# Shaping a minibinder against SixA

A histidine sits on a helix just ahead of a loop carrying a leucine and two phenylalanines. It marks one side of our site on the phosphohistidine phosphatase SixA from Leptonema illini, the target of a 73-residue minibinder. All structures and outcomes here come from computer prediction, and none has been tested experimentally.

Target sequence: MKLVLMRHAEAVEVPEKGERALTAKGHRDAEKMGRMLRSSGWQWTEVRSSPVLRARQTAEHIAPLLHTQHRIDPLLQPGVTPEQFLGGLDGLVQSSAQLCIFHMPDIAYVASRLLGIESSHLFFSPGSALAVNMASRGGECIQIFQYQPDFIG

Starting binder: SEERLLKQLKSIFSPSVAEKAFEAFLKGKPFEIEDPNGKPVSWTATASPFVADDDDDDDDGDGYNFLIEKEKN

The two are predicted to dock like this:
Amino acid sequence: MKLVLMRHAEAVEVPEKGERALTAKGHRDAEKMGRMLRSSGWQWTEVRSSPVLRARQTAEHIAPLLHTQHRIDPLLQPGVTPEQFLGGLDGLVQSSAQLCIFHMPDIAYVASRLLGIESSHLFFSPGSALAVNMASRGGECIQIFQYQPDFIG
Amino acid sequence: SEERLLKQLKSIFSPSVAEKAFEAFLKGKPFEIEDPNGKPVSWTATASPFVADDDDDDDDGDGYNFLIEKEKN
């Protein structure tokens, strides 16, 4: 089964009001990533996002492209630990894919725990995603597929 | 095209790991990445080209499905 870890797309640094929203590039990148993930042919069960605006906006581009539902998940808010993230992985189906959209540095710590790669080697640029193929036994991750929006045609 | 693969790797991996993975792919050899305890773990790197299914022509096209797998020991 595939677990896809994605950092929200590019967001403004200083919002005029309220929360940081996606930039124009961030909106385009989110759509590009949605089309790329669709081209995988995987069976998508869910797009989960952090409740933060920039993550919600990223997910709102992608969930319709994947023909699945977007769920706002408070678990994914800034500060989630790998233990909390893994403890909240429910409903993973063997032949399915799930997208989780959240934040640095949390996403790097989750990826470090899943892959056994020291976290100082993991940087998620805005809008980048890492797909992990999870083994059915022991939960060990055996394959990585890497995507980023500036690389997509 | 190989420059684009290295750039793709750097979007998620540190420069040192990205460069190791890139060279390992070019040479057909395994490479090492430290685990959280500082122990080296061996990985193999392969890449296959892909074409994204989109209707937008403003990008430079092709990318790679870059696959990293832990070596069996």

Every swap is in the binder, and each variant is built from, and compared with, the best design so far.

## G63V+F66W

What does G63V+F66W do to the starting design? The modelled interface improves, and both swaps are kept. In a binder loop, G63 only grazes the target's F151, whereas valine packs against its M36. On the third strand, W66 gains a backbone hydrogen bond to the target's I144. Either change could be responsible.

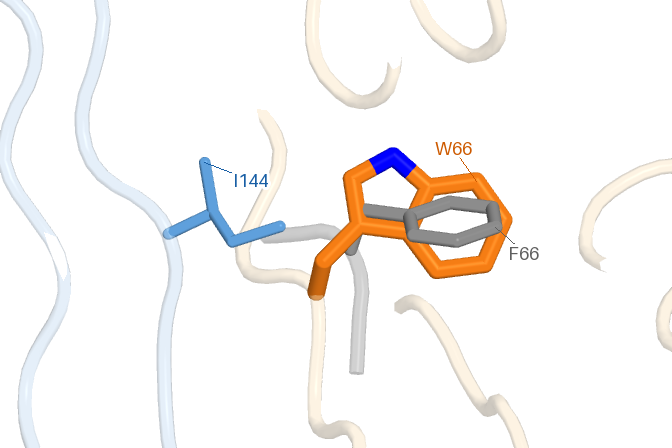
F66W beside the target's I144, with the old side chain gray, the new one orange and target residues blue. In every panel, a dashed line is a polar contact in that particular model; only those that persist from model to model count as bonds in the text.

## F13L+E34D

How does F13L+E34D fare? The modelled interface deteriorates sharply, and no reliable pose emerges. The loop residue F13 had rested on the target's L122 and I144, while E34, on the first strand, paired backbones with its E118. Leucine may fill the hydrophobic patch poorly, but without a pose this remains a guess.

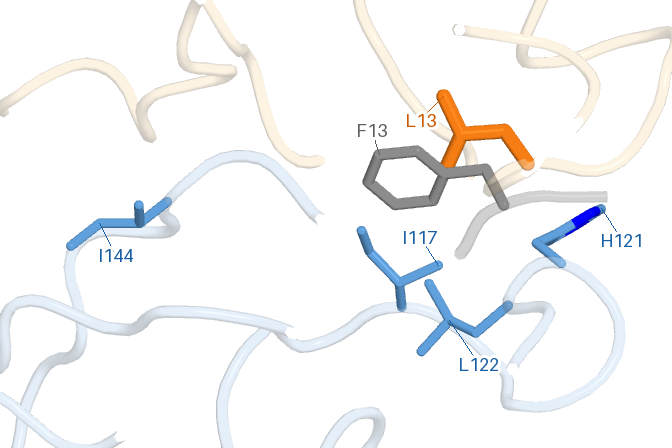
F13L near the target's I117, H121, L122 and I144.

## F50R+D54N+Y64R

What comes of F50R+D54N+Y64R? Predicted binding is about the same, and the swaps are not adopted. In the binder's long loop, position 50 leaves the target's S39 and position 54 loses its salt bridge to R38. Strand position 64 skims the target's I144 either way. Those lost contacts may be dispensable.

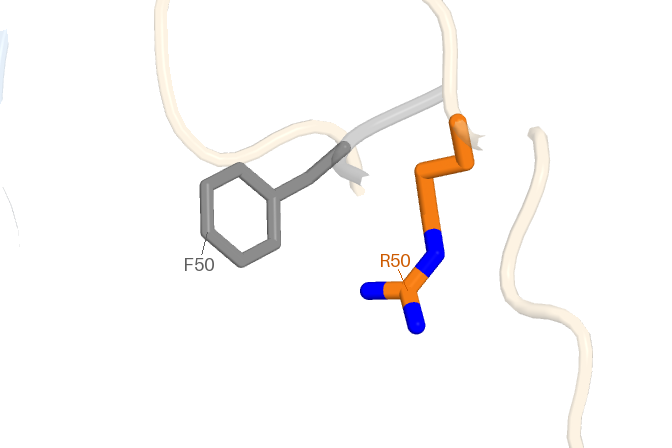
F50R, with the old binder overlaid on the new pose and no target residue near enough to draw.

## S14V+A52V+N65L

Where does S14V+A52V+N65L lead? This variant is expected to be a stronger binder and becomes the best design so far. Loop residue V14 retains serine's backbone bond to the target's H121. V52, in the long loop, newly packs on the target's R35 and M36, and strand residue L65 reaches its F145. Added nonpolar contact plausibly helps.

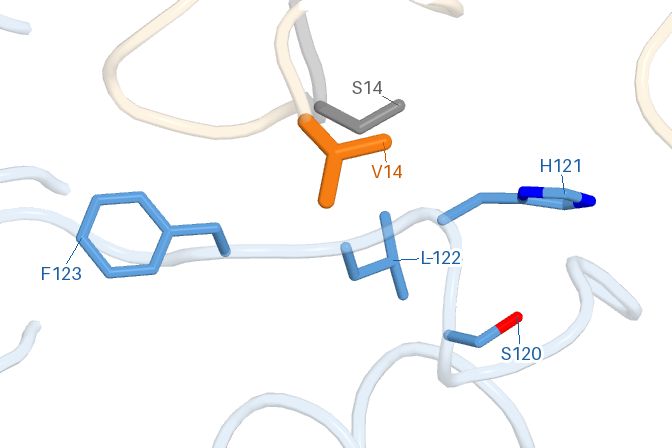
S14V beside the target's S120, H121, L122 and F123.

## Q8L+E69W

What happens with Q8L+E69W? A much weaker binder is predicted, with no trustworthy pose. Q8, in the first helix, had lain against the target's Q148, and E69, on the third strand, against its C141. Both polar side chains become hydrophobic, but which swap does the harm is unclear.

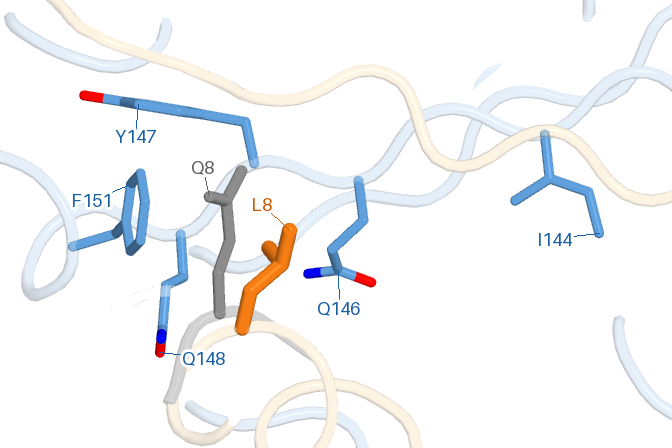
Q8L among the target's I144, Q146, Y147, Q148 and F151.

## F50L+D56P

Does F50L+D56P change the picture? The modelled interface deteriorates. Leucine at loop position 50 still meets the target's M36 and adds Y147, but gives up S39 and S40. Proline ends position 56's faint contact with the target's R35, and the binder's D53 loses its backbone bond to S39. The loop may be seated less well.

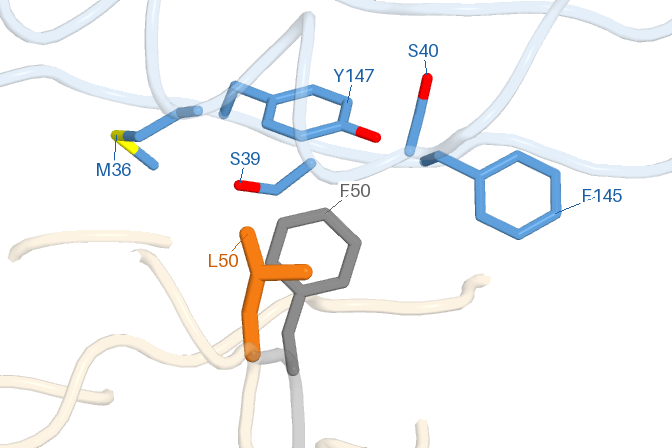
F50L with the target's M36, S39, S40, F145 and Y147.

## V52G+D53E+E69D

What follows from V52G+D53E+E69D? Expect a far weaker binder. Glycine removes the loop's packing from position 52 onto the target's R35 and M36, and the shorter D69 leaves its C141. E53 trades a backbone bond to the target's S39 for a salt bridge with R38, which apparently cannot compensate.

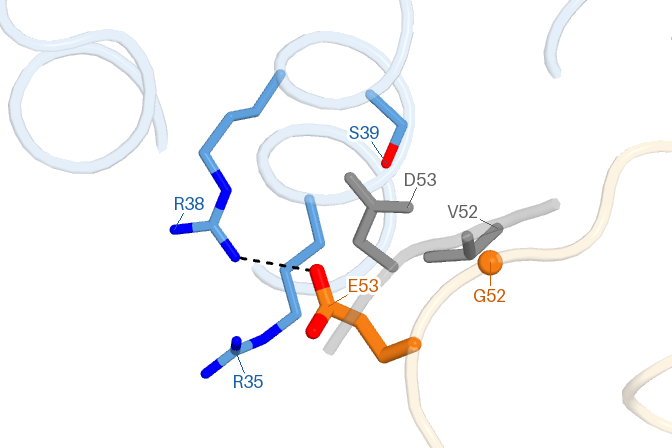
D53E and V52G near the target's R35, R38 and S39, with the old binder overlaid on the new pose.

## D35Q+D56N

And D35Q+D56N? The modelled interface deteriorates badly. First-strand position 35 brushes the target's G116 and E118 before and after, while loop position 56 drifts from its R35. Elsewhere, the binder's D54 and K70 lose their bonds to the target's R38 and L115. Removing these negative charges may act indirectly.

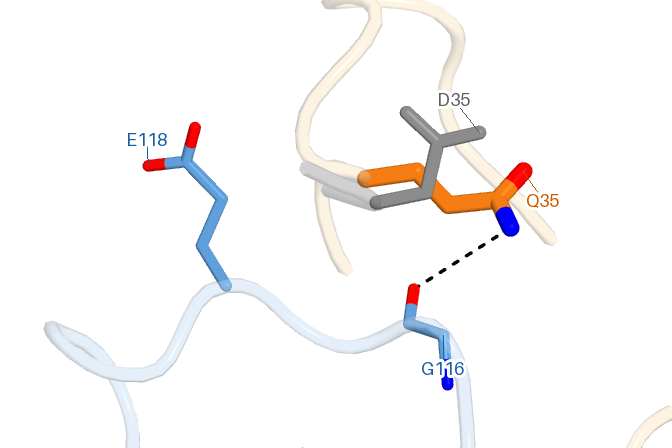
D35Q beside the target's G116 and E118.

## D60S+L67T

How does D60S+L67T compare? The modelled interface improves, so both swaps carry forward. Loop residue D60 had little contact, but serine packs and hydrogen-bonds with the target's Y147, which the binder's V63 now also meets. T67 lets go of the target's C141 but stays on Q143. Threonine suits strands, so either swap may contribute.

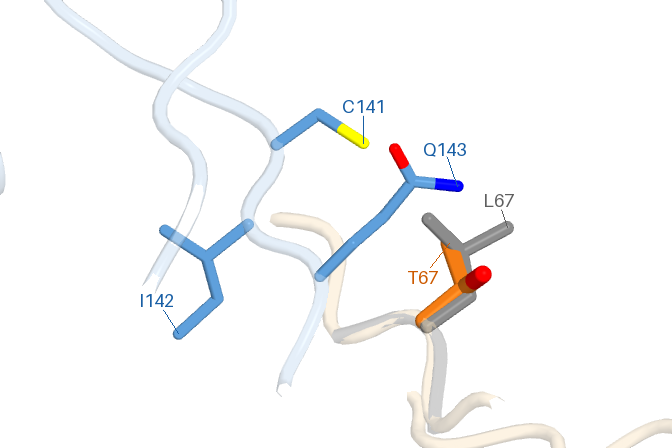
L67T alongside the target's C141, I142 and Q143.

## V14S+W66F

What if V14S+W66F restores two starting residues? The result is expected to be a weaker binder. S14 adds a hydrogen bond to the target's H121 and touches F123, while F66 holds the target's I144 much as tryptophan did. The binder's K70 loses its backbone pairing with the target's E140, but the local contacts do not explain the decline.

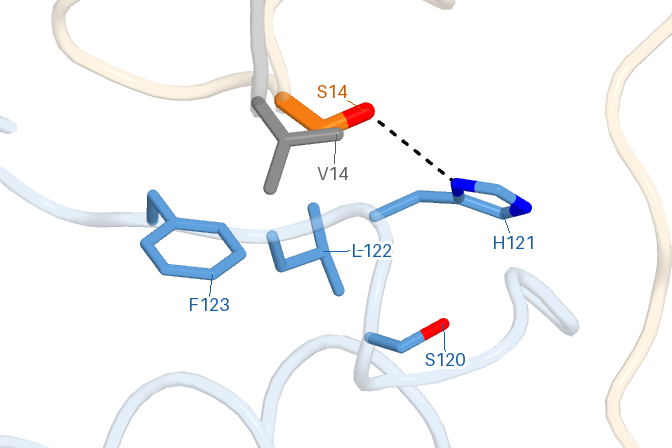
V14S next to the target's S120, H121, L122 and F123.

## D53R+D55I

What does D53R+D55I bring? The modelled interface is essentially unchanged in quality, and neither loop swap is kept. R53 retains the bond to the target's S39, which uses the binder's backbone and so can survive a charge reversal. Position 55 exchanges a hydrogen bond to the target's Y147 for packing on R35.

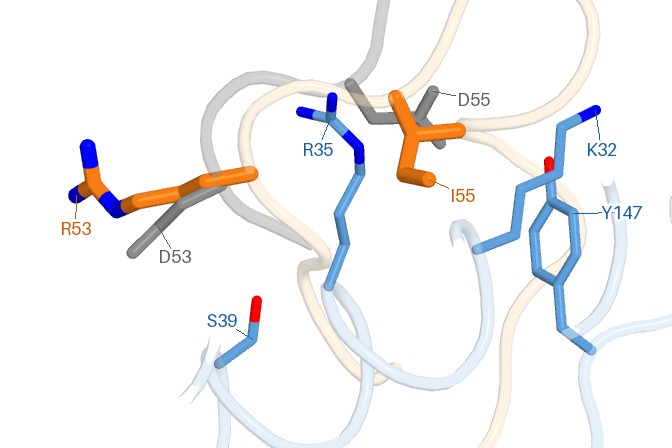
D53R and D55I with the target's K32, R35, S39 and Y147.

## K7Q+E69P+K70E

How does the design respond to K7Q+E69P+K70E? A much weaker binder is expected. In the first helix, Q7 touches the target's F151 but forfeits lysine's salt bridge to D150. On the third strand, P69 leaves the target's C141, and E70 loses the bonds to its L115 and E140. Proline disrupts strands, and glutamate may repel E140.

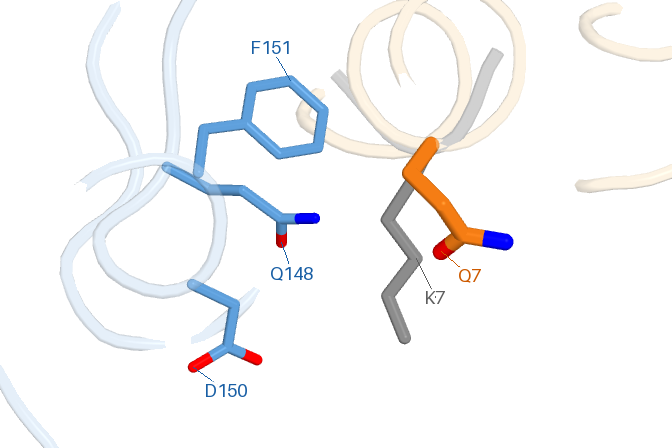
K7Q near the target's Q148, D150 and F151.

## D35Q+V51G

Where does D35Q+V51G land? The modelled interface deteriorates. Strand position 35 remains on the fringe of the target's G116 and E118, and loop residue G51 actually gains a backbone bond to its S39. The contacts offer little explanation, though D35Q has now appeared in two setbacks.

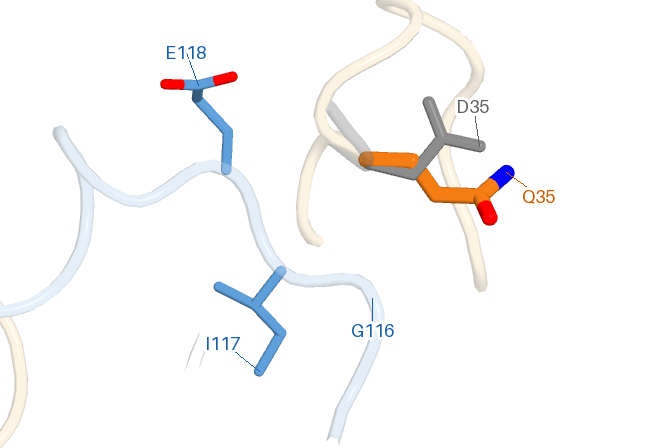
D35Q by the target's G116, I117 and E118.

## D54F+V63I+L65I

What is the effect of D54F+V63I+L65I? Predicted binding holds steady, and the best design so far stands. In the long loop, F54 replaces a salt bridge to the target's R38 with packing on K32, R35 and Y147, while I63 loses most of valine's contact. Strand residue I65 keeps the target's F145 but not Q143. Gains and losses may cancel.

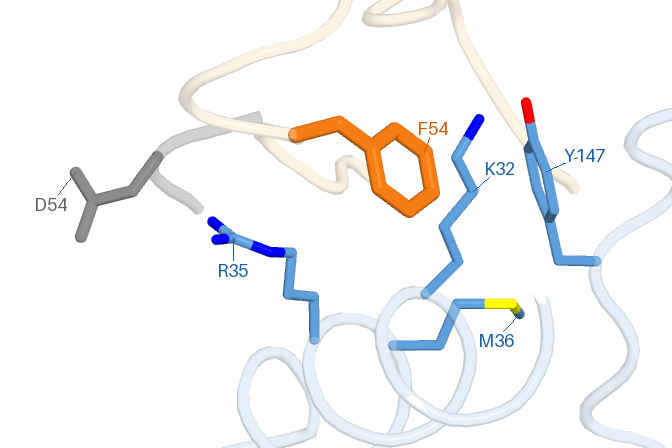
D54F among the target's K32, R35, M36 and Y147, with the old binder overlaid on the new pose.

## V52A+S60D+V63G

What happens when V52A+S60D+V63G returns three loop positions to their starting residues? The variant is expected to be a weaker binder. Together they give up their hold on the target's R35, M36 and Y147, with D60 merely skimming F151. This suggests that the loop's contacts matter as a group.

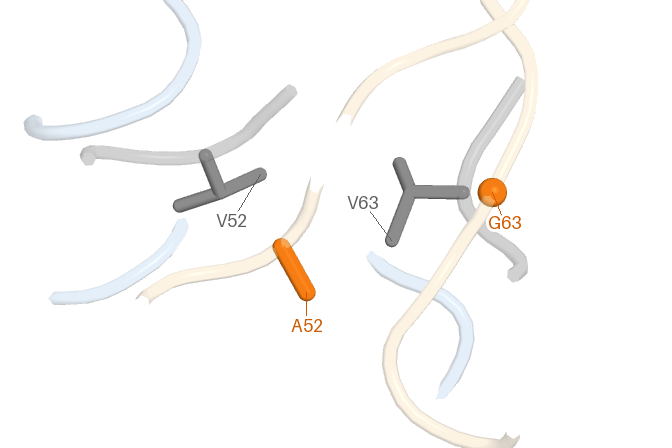
V52A and V63G, with the old binder overlaid on the new pose and no target residue near enough to draw.

## S11D+K70I

How does S11D+K70I turn out? The modelled interface deteriorates steeply. Helix residue D11 adds hydrogen bonds to the target's S125 and Q148. Strand residue I70 still pairs with the target's E140 but cannot replace lysine's bond to the L115 backbone, and the binder's P36 slips off G116 and E118. Those losses, or the cost of partly burying a charge, could outweigh the gains.

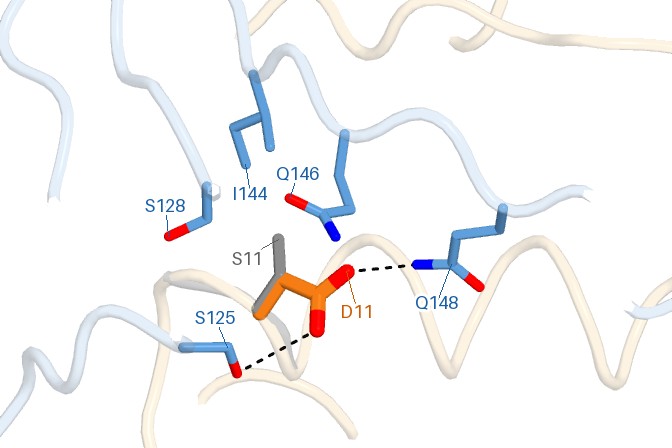
S11D with the target's S125, S128, I144, Q146 and Q148.

## Q8E+F13Y+V17R

What should we expect of Q8E+F13Y+V17R? Far weaker binding is predicted. E8, in the first helix, loses glutamine's bond to the target's Q146 backbone, probably because a carboxylate has no hydrogen to donate. Loop residue Y13 keeps the target's L122 but loses I144. In the second helix, R17 adds a hydrogen bond to the target's H121 without rescuing the variant.

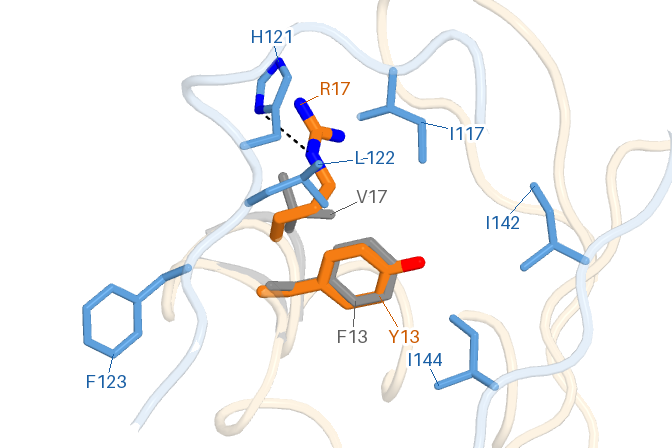
F13Y and V17R near the target's I117, H121, L122, F123, I142 and I144.

## D35L+L65A

What does D35L+L65A do? The modelled interface deteriorates greatly. L35 settles on the target's G116, but the binder's nearby I33 loses the target's H121. On the third strand, alanine is too short to reach the target's Q143 and F145 as leucine did. Lost packing is a plausible cause, as is removing D35.

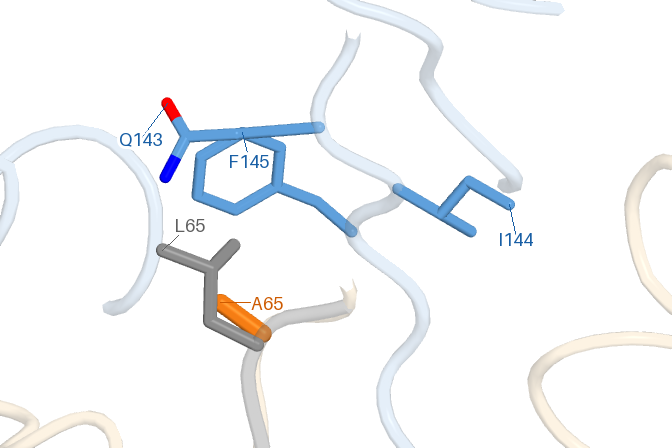
L65A beside the target's Q143, I144 and F145.

## What SixA wants from a binder

The best design overall carries S14V+A52V+D60S+G63V+N65L+F66W+L67T. It is expected to be a much stronger binder than the starting design, and its interface is predicted with confidence.

Final binder: SEERLLKQLKSIFVPSVAEKAFEAFLKGKPFEIEDPNGKPVSWTATASPFVVDDDDDDDSGDVYLWTIEKEKN

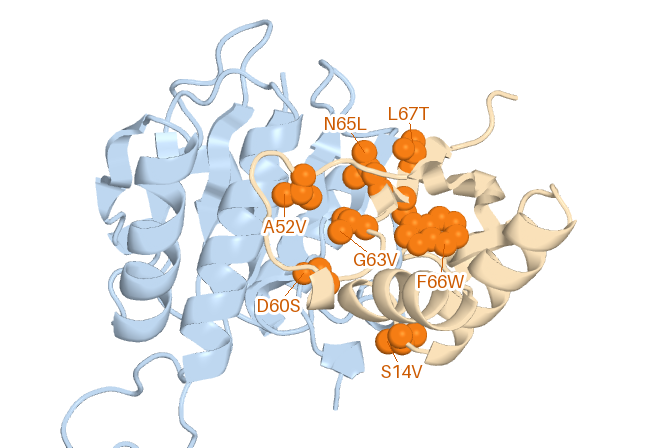
The final complex, with the target pale blue, the binder pale orange and side chains changed from the start as orange spheres.

The predictions favor a framework of backbone hydrogen bonds. Binder positions 11, 12 and 14 pair with the target's S125, F123 and H121, position 34 with its E118, and positions 66, 68 and 70 with its I144, I142 and E140.

Around that framework, they favor hydrophobic binder side chains: I12 and F13 in the target's patch of L122, F124, L130 and I144, valines at 52 and 63 against its M36, and leucine or perhaps isoleucine at 65 against its F145. The preferred designs also have V14, W66 and T67. Polar support comes from the binder's K7, Q8, S60 and K70, which reach the target's D150, Q146, Y147 and L115 respectively.

Binder positions 53 to 55 look comparatively tolerant. The predictions discourage shrinking 52, 63 or 65, and every variant that replaces Q8, F13, D35, E69 or K70 fares worse, although no swap is tested alone. Above all, they warn against chasing an extra hydrogen bond or salt bridge at the expense of existing packing and backbone pairing.